User: The target is a Cupin 2 conserved barrel domain-containing protein from Pseudomonadota.

Target sequence: MLKEEFFAGLEADDFAPAVSIERPVGYAMGEHQHDFDARALIIAGQITLQVAGIATTYSVGDVFRLAAGTPHHESAGPDGVTFLSGRRTQAV

Starting nanobody: EVQLLESGGGEVQPGGSLRLSCAASGFTFSGNAMSWYRQAPGKQREWVSTITKRGRTYYAESVKGRFTISRDNAKNTLYLQMSSLRAEDTAVYYCAKKKSPGGFPDDRKLQYWGQGTLVTVKP

Here is the predicted structure of the unmutated complex.
Amino acid sequence: MLKEEFFAGLEADDFAPAVSIERPVGYAMGEHQHDFDARALIIAGQITLQVAGIATTYSVGDVFRLAAGTPHHESAGPDGVTFLSGRRTQAV
Amino acid sequence: EVQLLESGGGEVQPGGSLRLSCAASGFTFSGNAMSWYRQAPGKQREWVSTITKRGRTYYAESVKGRFTISRDNAKNTLYLQMSSLRAEDTAVYYCAKKKSPGGFPDDRKLQYWGQGTLVTVKP
């Protein structure tokens, strides 16, 4: 997915503007969850998410999506990962 | 039932202009972002432009400054004004709407598409 297309989608779906996030080689986080919806475009490296026992690896150009409250593990690939991340909290 | 119908395609000389329309029905048009995509022969379908429900516009770099997306919510119609057309703009152009607002699952795989309208820029 192109960056501009990804930004258009964030705006269309009421996500906050994307921020750049980097995780180094060896980064891993055990099971956790967020109180926000997440949508991210991978722009460098790889990240693996484990959701409900299923691991999925996202590479450059892939978008991952996590609904608020989704338990997951995450780990960076052998070259780390950089992604553009949009967050959306529940409407009042 | 969601329906999207593109029109306004045709043949044009390089440097020419065309205006595409997409008549929409079967959903609340004003509450949805709308997009244009295109597919040249032998290529994958590519994103062209999006207009949000609030009227913000986004463009692929290849068309920025030449194409203008707009909408008329009273007429349930999406438009694409194309100017300074080039041979590489030759494609079938598609109007698109996401099946599920909020973006879960992958936006590209879950869109309603029109039948498309052919734009041919003569060499």

Model: All structures here are generated by a model, and the effects on binding are predicted from them, not measured.

User: In the nanobody's CDR3, D107 forms a salt bridge with target R65. What does D107Y do?

Model: The modelled interface deteriorates. The mutant cannot be placed reliably, so its contacts are unknown, but losing the negative charge facing R65 is a likely cause. The starting design remains the parent.

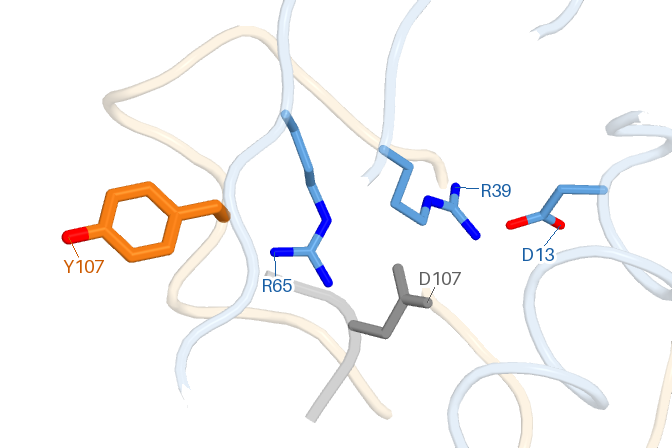
D107Y overlaid on the parent's pose, with the old side chain gray, the new one orange, and target D13, R39 and R65 blue. Each close-up shows one of several predicted models, with close polar atoms joined by dashes; the text counts only contacts that most of the models share.

User: What about Y58I with F104D? Y58 in CDR2 lies against target F7, A8 and E11, while F104 in CDR3 grazes target R65.

Model: This mutant comes out far behind in the prediction, with no dependable binding geometry. Isoleucine may cover the target's helix less well than a broad ring, and aspartate may be costly to bury. Either could be responsible.

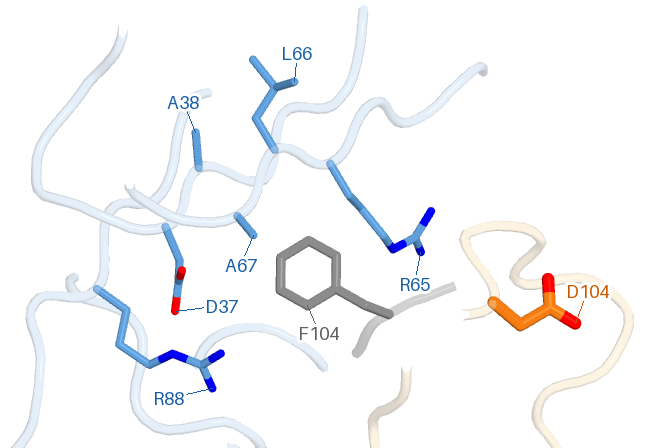
F104D overlaid on the parent's pose, near target D37, R65, L66 and A67.

User: Suppose Y58N and F104W come with K98R and R108Y. In CDR3, K98 pairs with target D13 near the like-charged target R39, and R108 pairs with target E5.

Model: By the model, binding is much less likely. No trustworthy arrangement emerges. Shrinking residue 58 and removing the charge at 108 might loosen the hold on the helix, but the four effects cannot be separated.

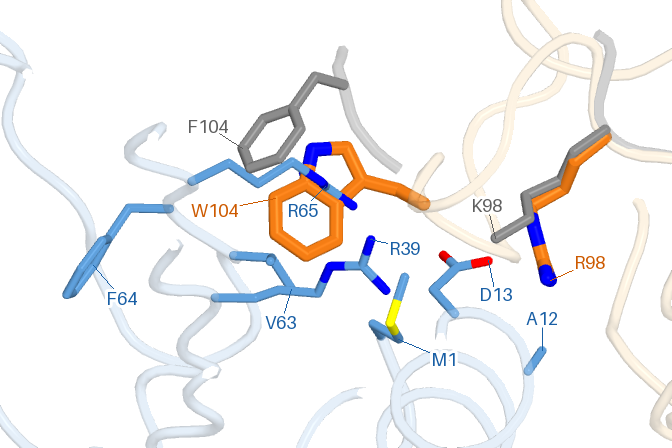
F104W and K98R overlaid on the parent's pose, with target D13, R39 and R65.

User: And A33V with F104N? A33 in CDR1 rests against target A12, and F104 has its light contact with target R65.

Model: The pair is expected to reduce affinity, and the mutant's placement is uncertain. Valine could crowd the close fit between two alanines, or asparagine could be too polar for position 104.

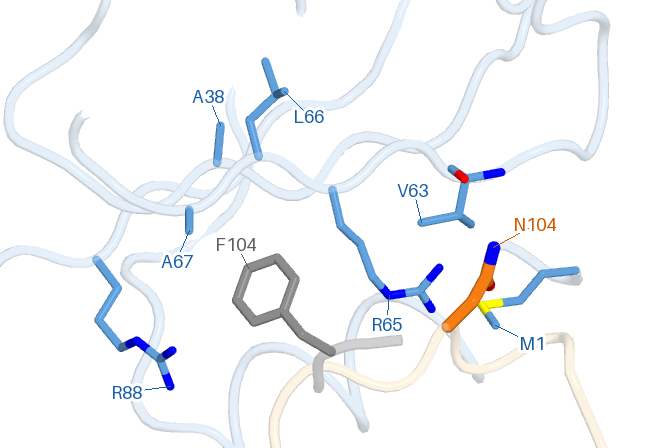
F104N overlaid on the parent's pose, beside target R65, L66 and A67.

User: How does G31A, K98R, R108E and L110F fare as a set? G31 in CDR1 and L110 in CDR3 have no stable contacts; K98 and R108 bridge to target D13 and E5.

Model: The prediction is essentially unchanged, so the parent stays. R98 keeps the D13 bridge and packs against that residue, while E108 loses E5. Elsewhere, Y58 gains a hydrogen bond to target E11, F104 reaches target A67, and T52 in CDR2 leaves target A12. Gains may offset losses, or the E5 bridge may matter little.

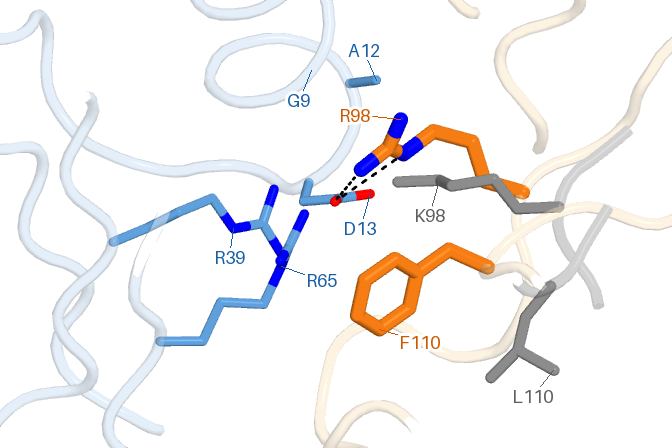
K98R and L110F, with target A12, D13 and R39.

User: What happens with T57A, G103S, F104L and P105Q? T57 in CDR2 has no lasting contact. In CDR3, G103 skims target D13, R39 and R65, while F104 and P105 brush R65.

Model: The modelled interface improves, and this mutant becomes the parent. S103 and L104 both make backbone hydrogen bonds to target R39, and L104 nestles against target R65, L66 and A67. Q105 stays peripheral. Nearby, G102 gains a backbone hydrogen bond to target D13, and D106 adds packing and a salt bridge with R39. The loop seems to sit more snugly, though no single mutation can take the credit.

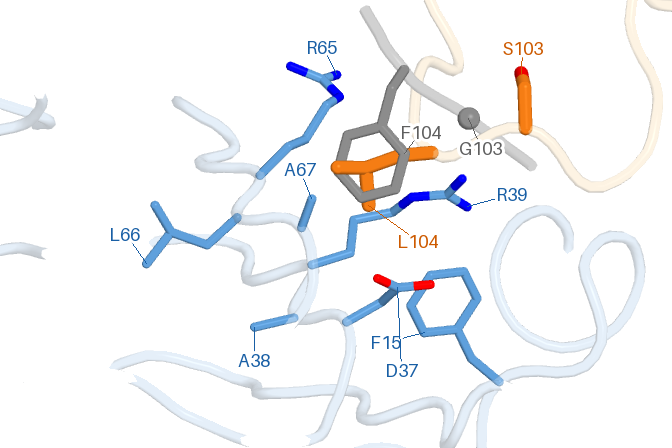
F104L and G103S, with target R39, R65, L66 and A67.

User: On that parent, what of K98R, S103A, Q105L and R108Y? K98 and R108 still pair with target D13 and E5, S103 bonds to target R39, and Q105 grazes target R39 and R65.

Model: The mutant comes out behind in the prediction. R98 and A103 preserve the bridge and backbone bond, L105 only brushes R65, and Y108 loses E5. The G102 bond to D13 disappears, as does packing of L104 on target L66 and D106 on R39, suggesting a less well seated loop.

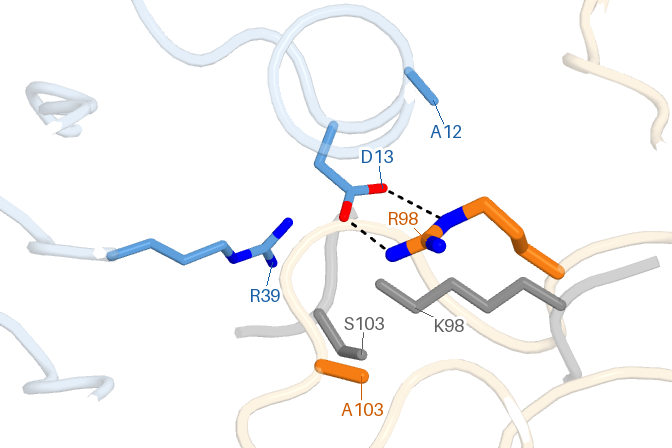
K98R and S103A, with target A12, D13 and R39.

User: What about L104F and Q105Y? L104 covers target R65, L66 and A67 and bonds to target R39; Q105 makes only glancing contacts.

Model: By the model, this one is less likely to bind. F104 retains those contacts and adds target D37, while Y105 stays marginal. The contacts do not explain the decline; two rings may simply fit this loop less comfortably.

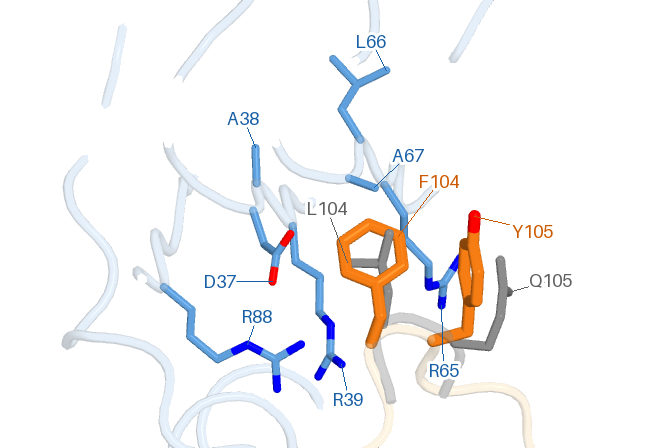
L104F and Q105Y, with target D37, R39, R65 and A67.

User: T50 in CDR2 sits against target A8. What does T50V do?

Model: It is expected to reduce affinity sharply, and the model finds no convincing pose. Valine is about the size of threonine, so the hydroxyl probably matters, although no hydrogen bond from it to the target appears.

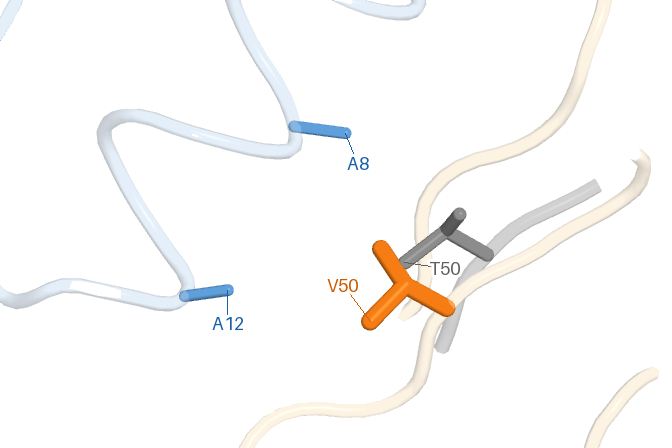
T50V, with target A8 and A12.

User: Suppose L104F and Q105Y come with R108E and Q111F. R108 has its bridge to target E5, and Q111 in CDR3 has no regular partner.

Model: The modelled interface deteriorates relative to the parent. F104 again adds target D37, but Y105, E108 and F111 make no stable contact, and D106 stops packing against target R39. The mutations at 104 and 105 fall behind as a pair too, so they may account for this.

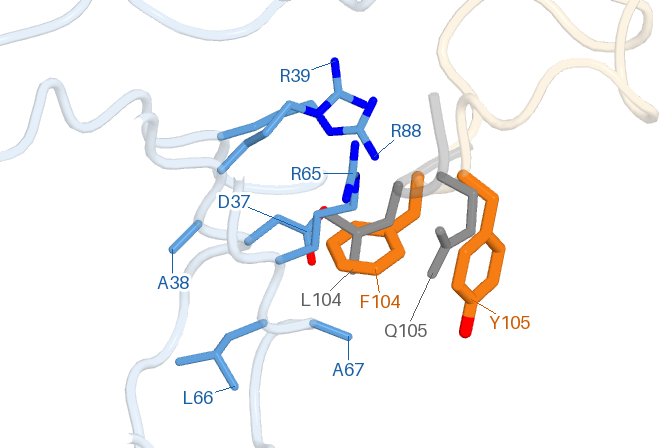
L104F and Q105Y, with target D37, R39, R65 and L66.

User: And R108L with Q111F, replacing the same partner of target E5 and the same free glutamine?

Model: This mutant comes out ahead in the prediction, and both mutations pass into the parent. Neither new side chain holds on to the target, and both the E5 bridge and the packing of D106 on target R39 are lost. The contacts leave the gain unexplained, though an effect on CDR3 shape is possible.

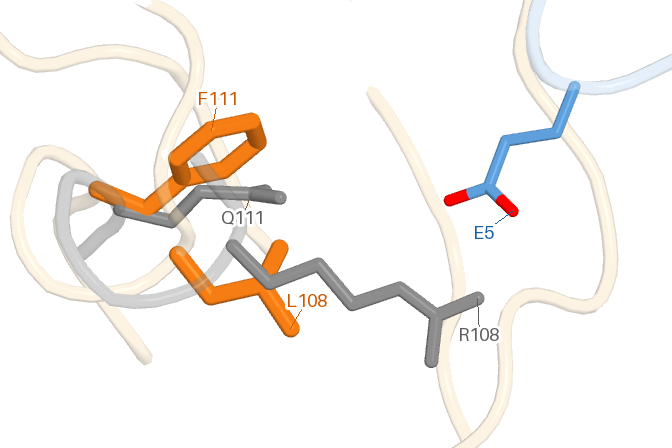
R108L and Q111F, with target E5.

User: K98 pairs with target D13 but lies near the positive target R39. How does K98I fare?

Model: Binding becomes far less likely, by the model, and the mutant has no reliable placement. The bridge to D13 is probably worth more than any relief from repulsion by R39.

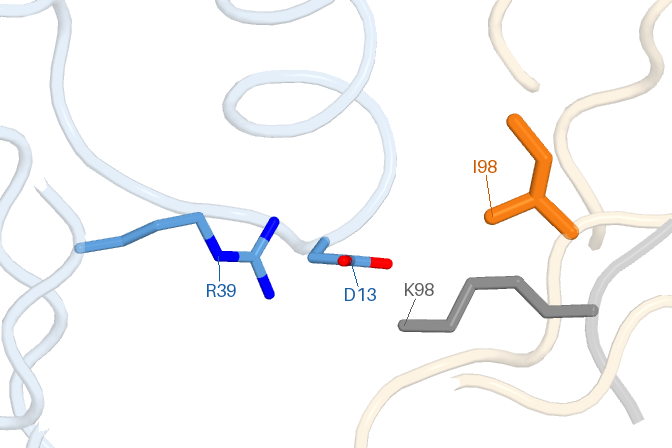
K98I, with target D13 and R39.

User: What about S103G with L104F? Both old residues make backbone bonds to target R39, and L104 lies on target R65, L66 and A67.

Model: The modelled interface deteriorates greatly. G103 loses its bond and merely skims target D13, R39 and R88, while F104 keeps leucine's contacts and adds target D37. Glycine may leave the loop too flexible, and the ring may contribute too.

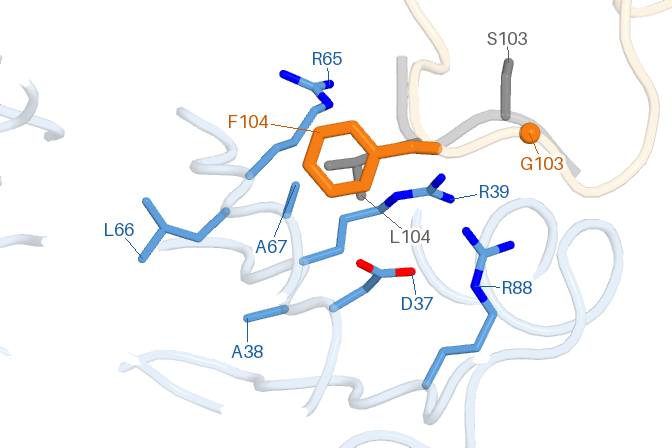
L104F and S103G, with target D37, R39, R65 and R88.

User: And L104Y alone, at that same patch of target R65, L66 and A67?

Model: It falls far behind in the prediction. Y104 preserves that packing and the bond to target R39, while K98 and D106 gain packing on target D13 and R39, respectively. Nothing in these contacts accounts for the drop. The site may suit leucine's shape better than a larger, rigid ring.

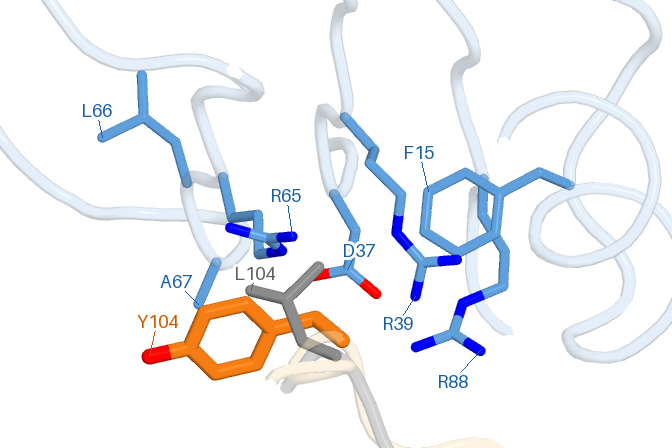
L104Y, with target F15, R39, R65, L66 and A67.

User: What do R56L and K98N do together? R56 in CDR2 leans on target E11, and K98 bridges to target D13.

Model: They are expected to reduce affinity substantially. L56 still touches E11, but N98 loses D13, and L104 loses its bond to target R39 and its packing on target L66. New contacts from binder Y37, T52 and R54 to target E5, A12 and E11 do not compensate. As with K98I, the missing positive charge at 98 is the likeliest cause.

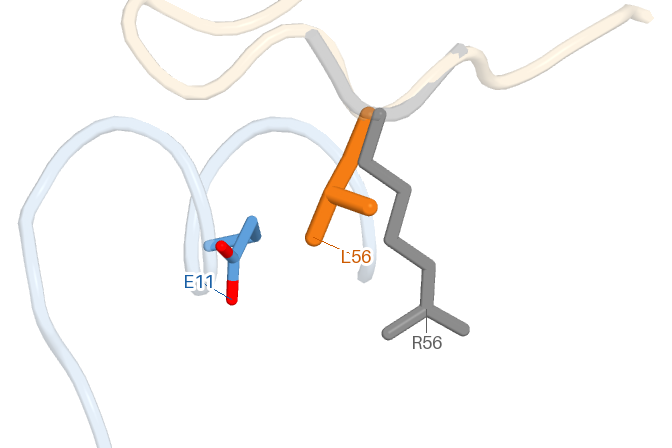
R56L, with target E11.

User: G55 in CDR2 has no consistent contact with the target. What does G55D do?

Model: It is expected to enhance affinity, and it is carried forward. D55 has no stable contact either, but T52 gains packing on target A12 and R54 gains a salt bridge with target E11. Aspartate may act indirectly, settling the CDR2 turn so that its neighbours meet the helix.

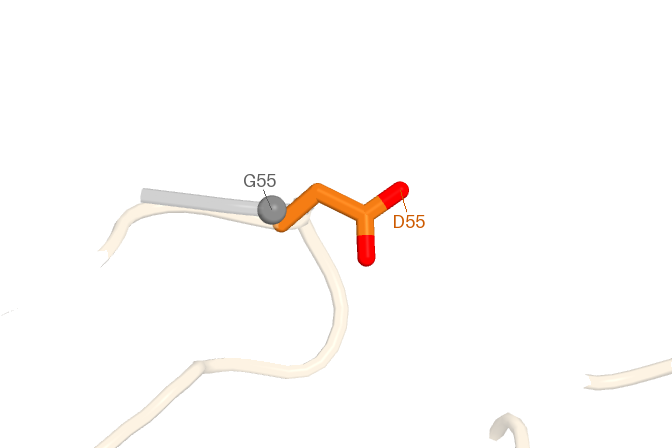
G55D, with no target residue near enough to be drawn.

User: Which design is best overall?

Model: The one carrying G55D, T57A, G103S, F104L, P105Q, R108L and Q111F. It comes out far ahead of the start in the prediction, with a confidently modelled interface.

Final sequence: EVQLLESGGGEVQPGGSLRLSCAASGFTFSGNAMSWYRQAPGKQREWVSTITKRDRAYYAESVKGRFTISRDNAKNTLYLQMSSLRAEDTAVYYCAKKKSPGSLQDDLKLFYWGQGTLVTVKP

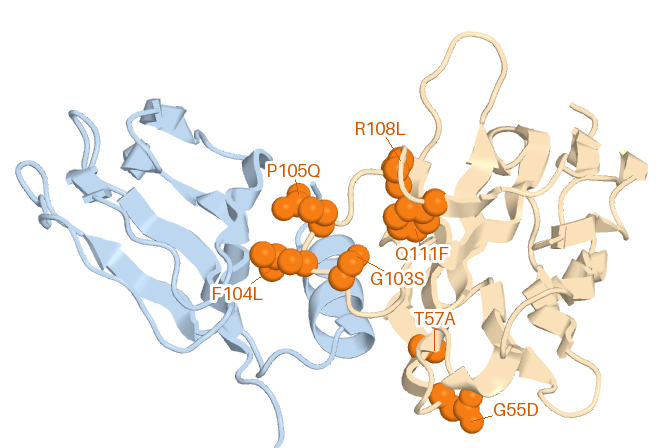
The final complex, with the target pale blue, the binder pale orange and the side chains that differ from the start as orange spheres.

User: What does this target want from a binder?

Model: The predictions favor positive side chains facing the target's acidic stretch: K98 for D13, K53 and R54 for D14, and R54 also for E11. Along the target's helix from E4 to A12, binder A33, T50 and T52 provide compact contacts, while Y37, W47 and Y58 provide aromatic ones. Of these helix contacts, only T50 is tested alone.

In CDR3, they favor serine at 103 and leucine at 104, with backbone bonds to target R39 and the leucine against target F15, R65, L66 and A67. Acidic D106 pairs with both R39 and R65. Away from direct contact, they favor D55 and the combination of L108 and F111.

They argue against a neutral residue at 98, valine at 50 and tyrosine at 104 or 107. Less certainly, because other mutations accompany them, they also disfavor phenylalanine in place of L104 and losing the ring at 58.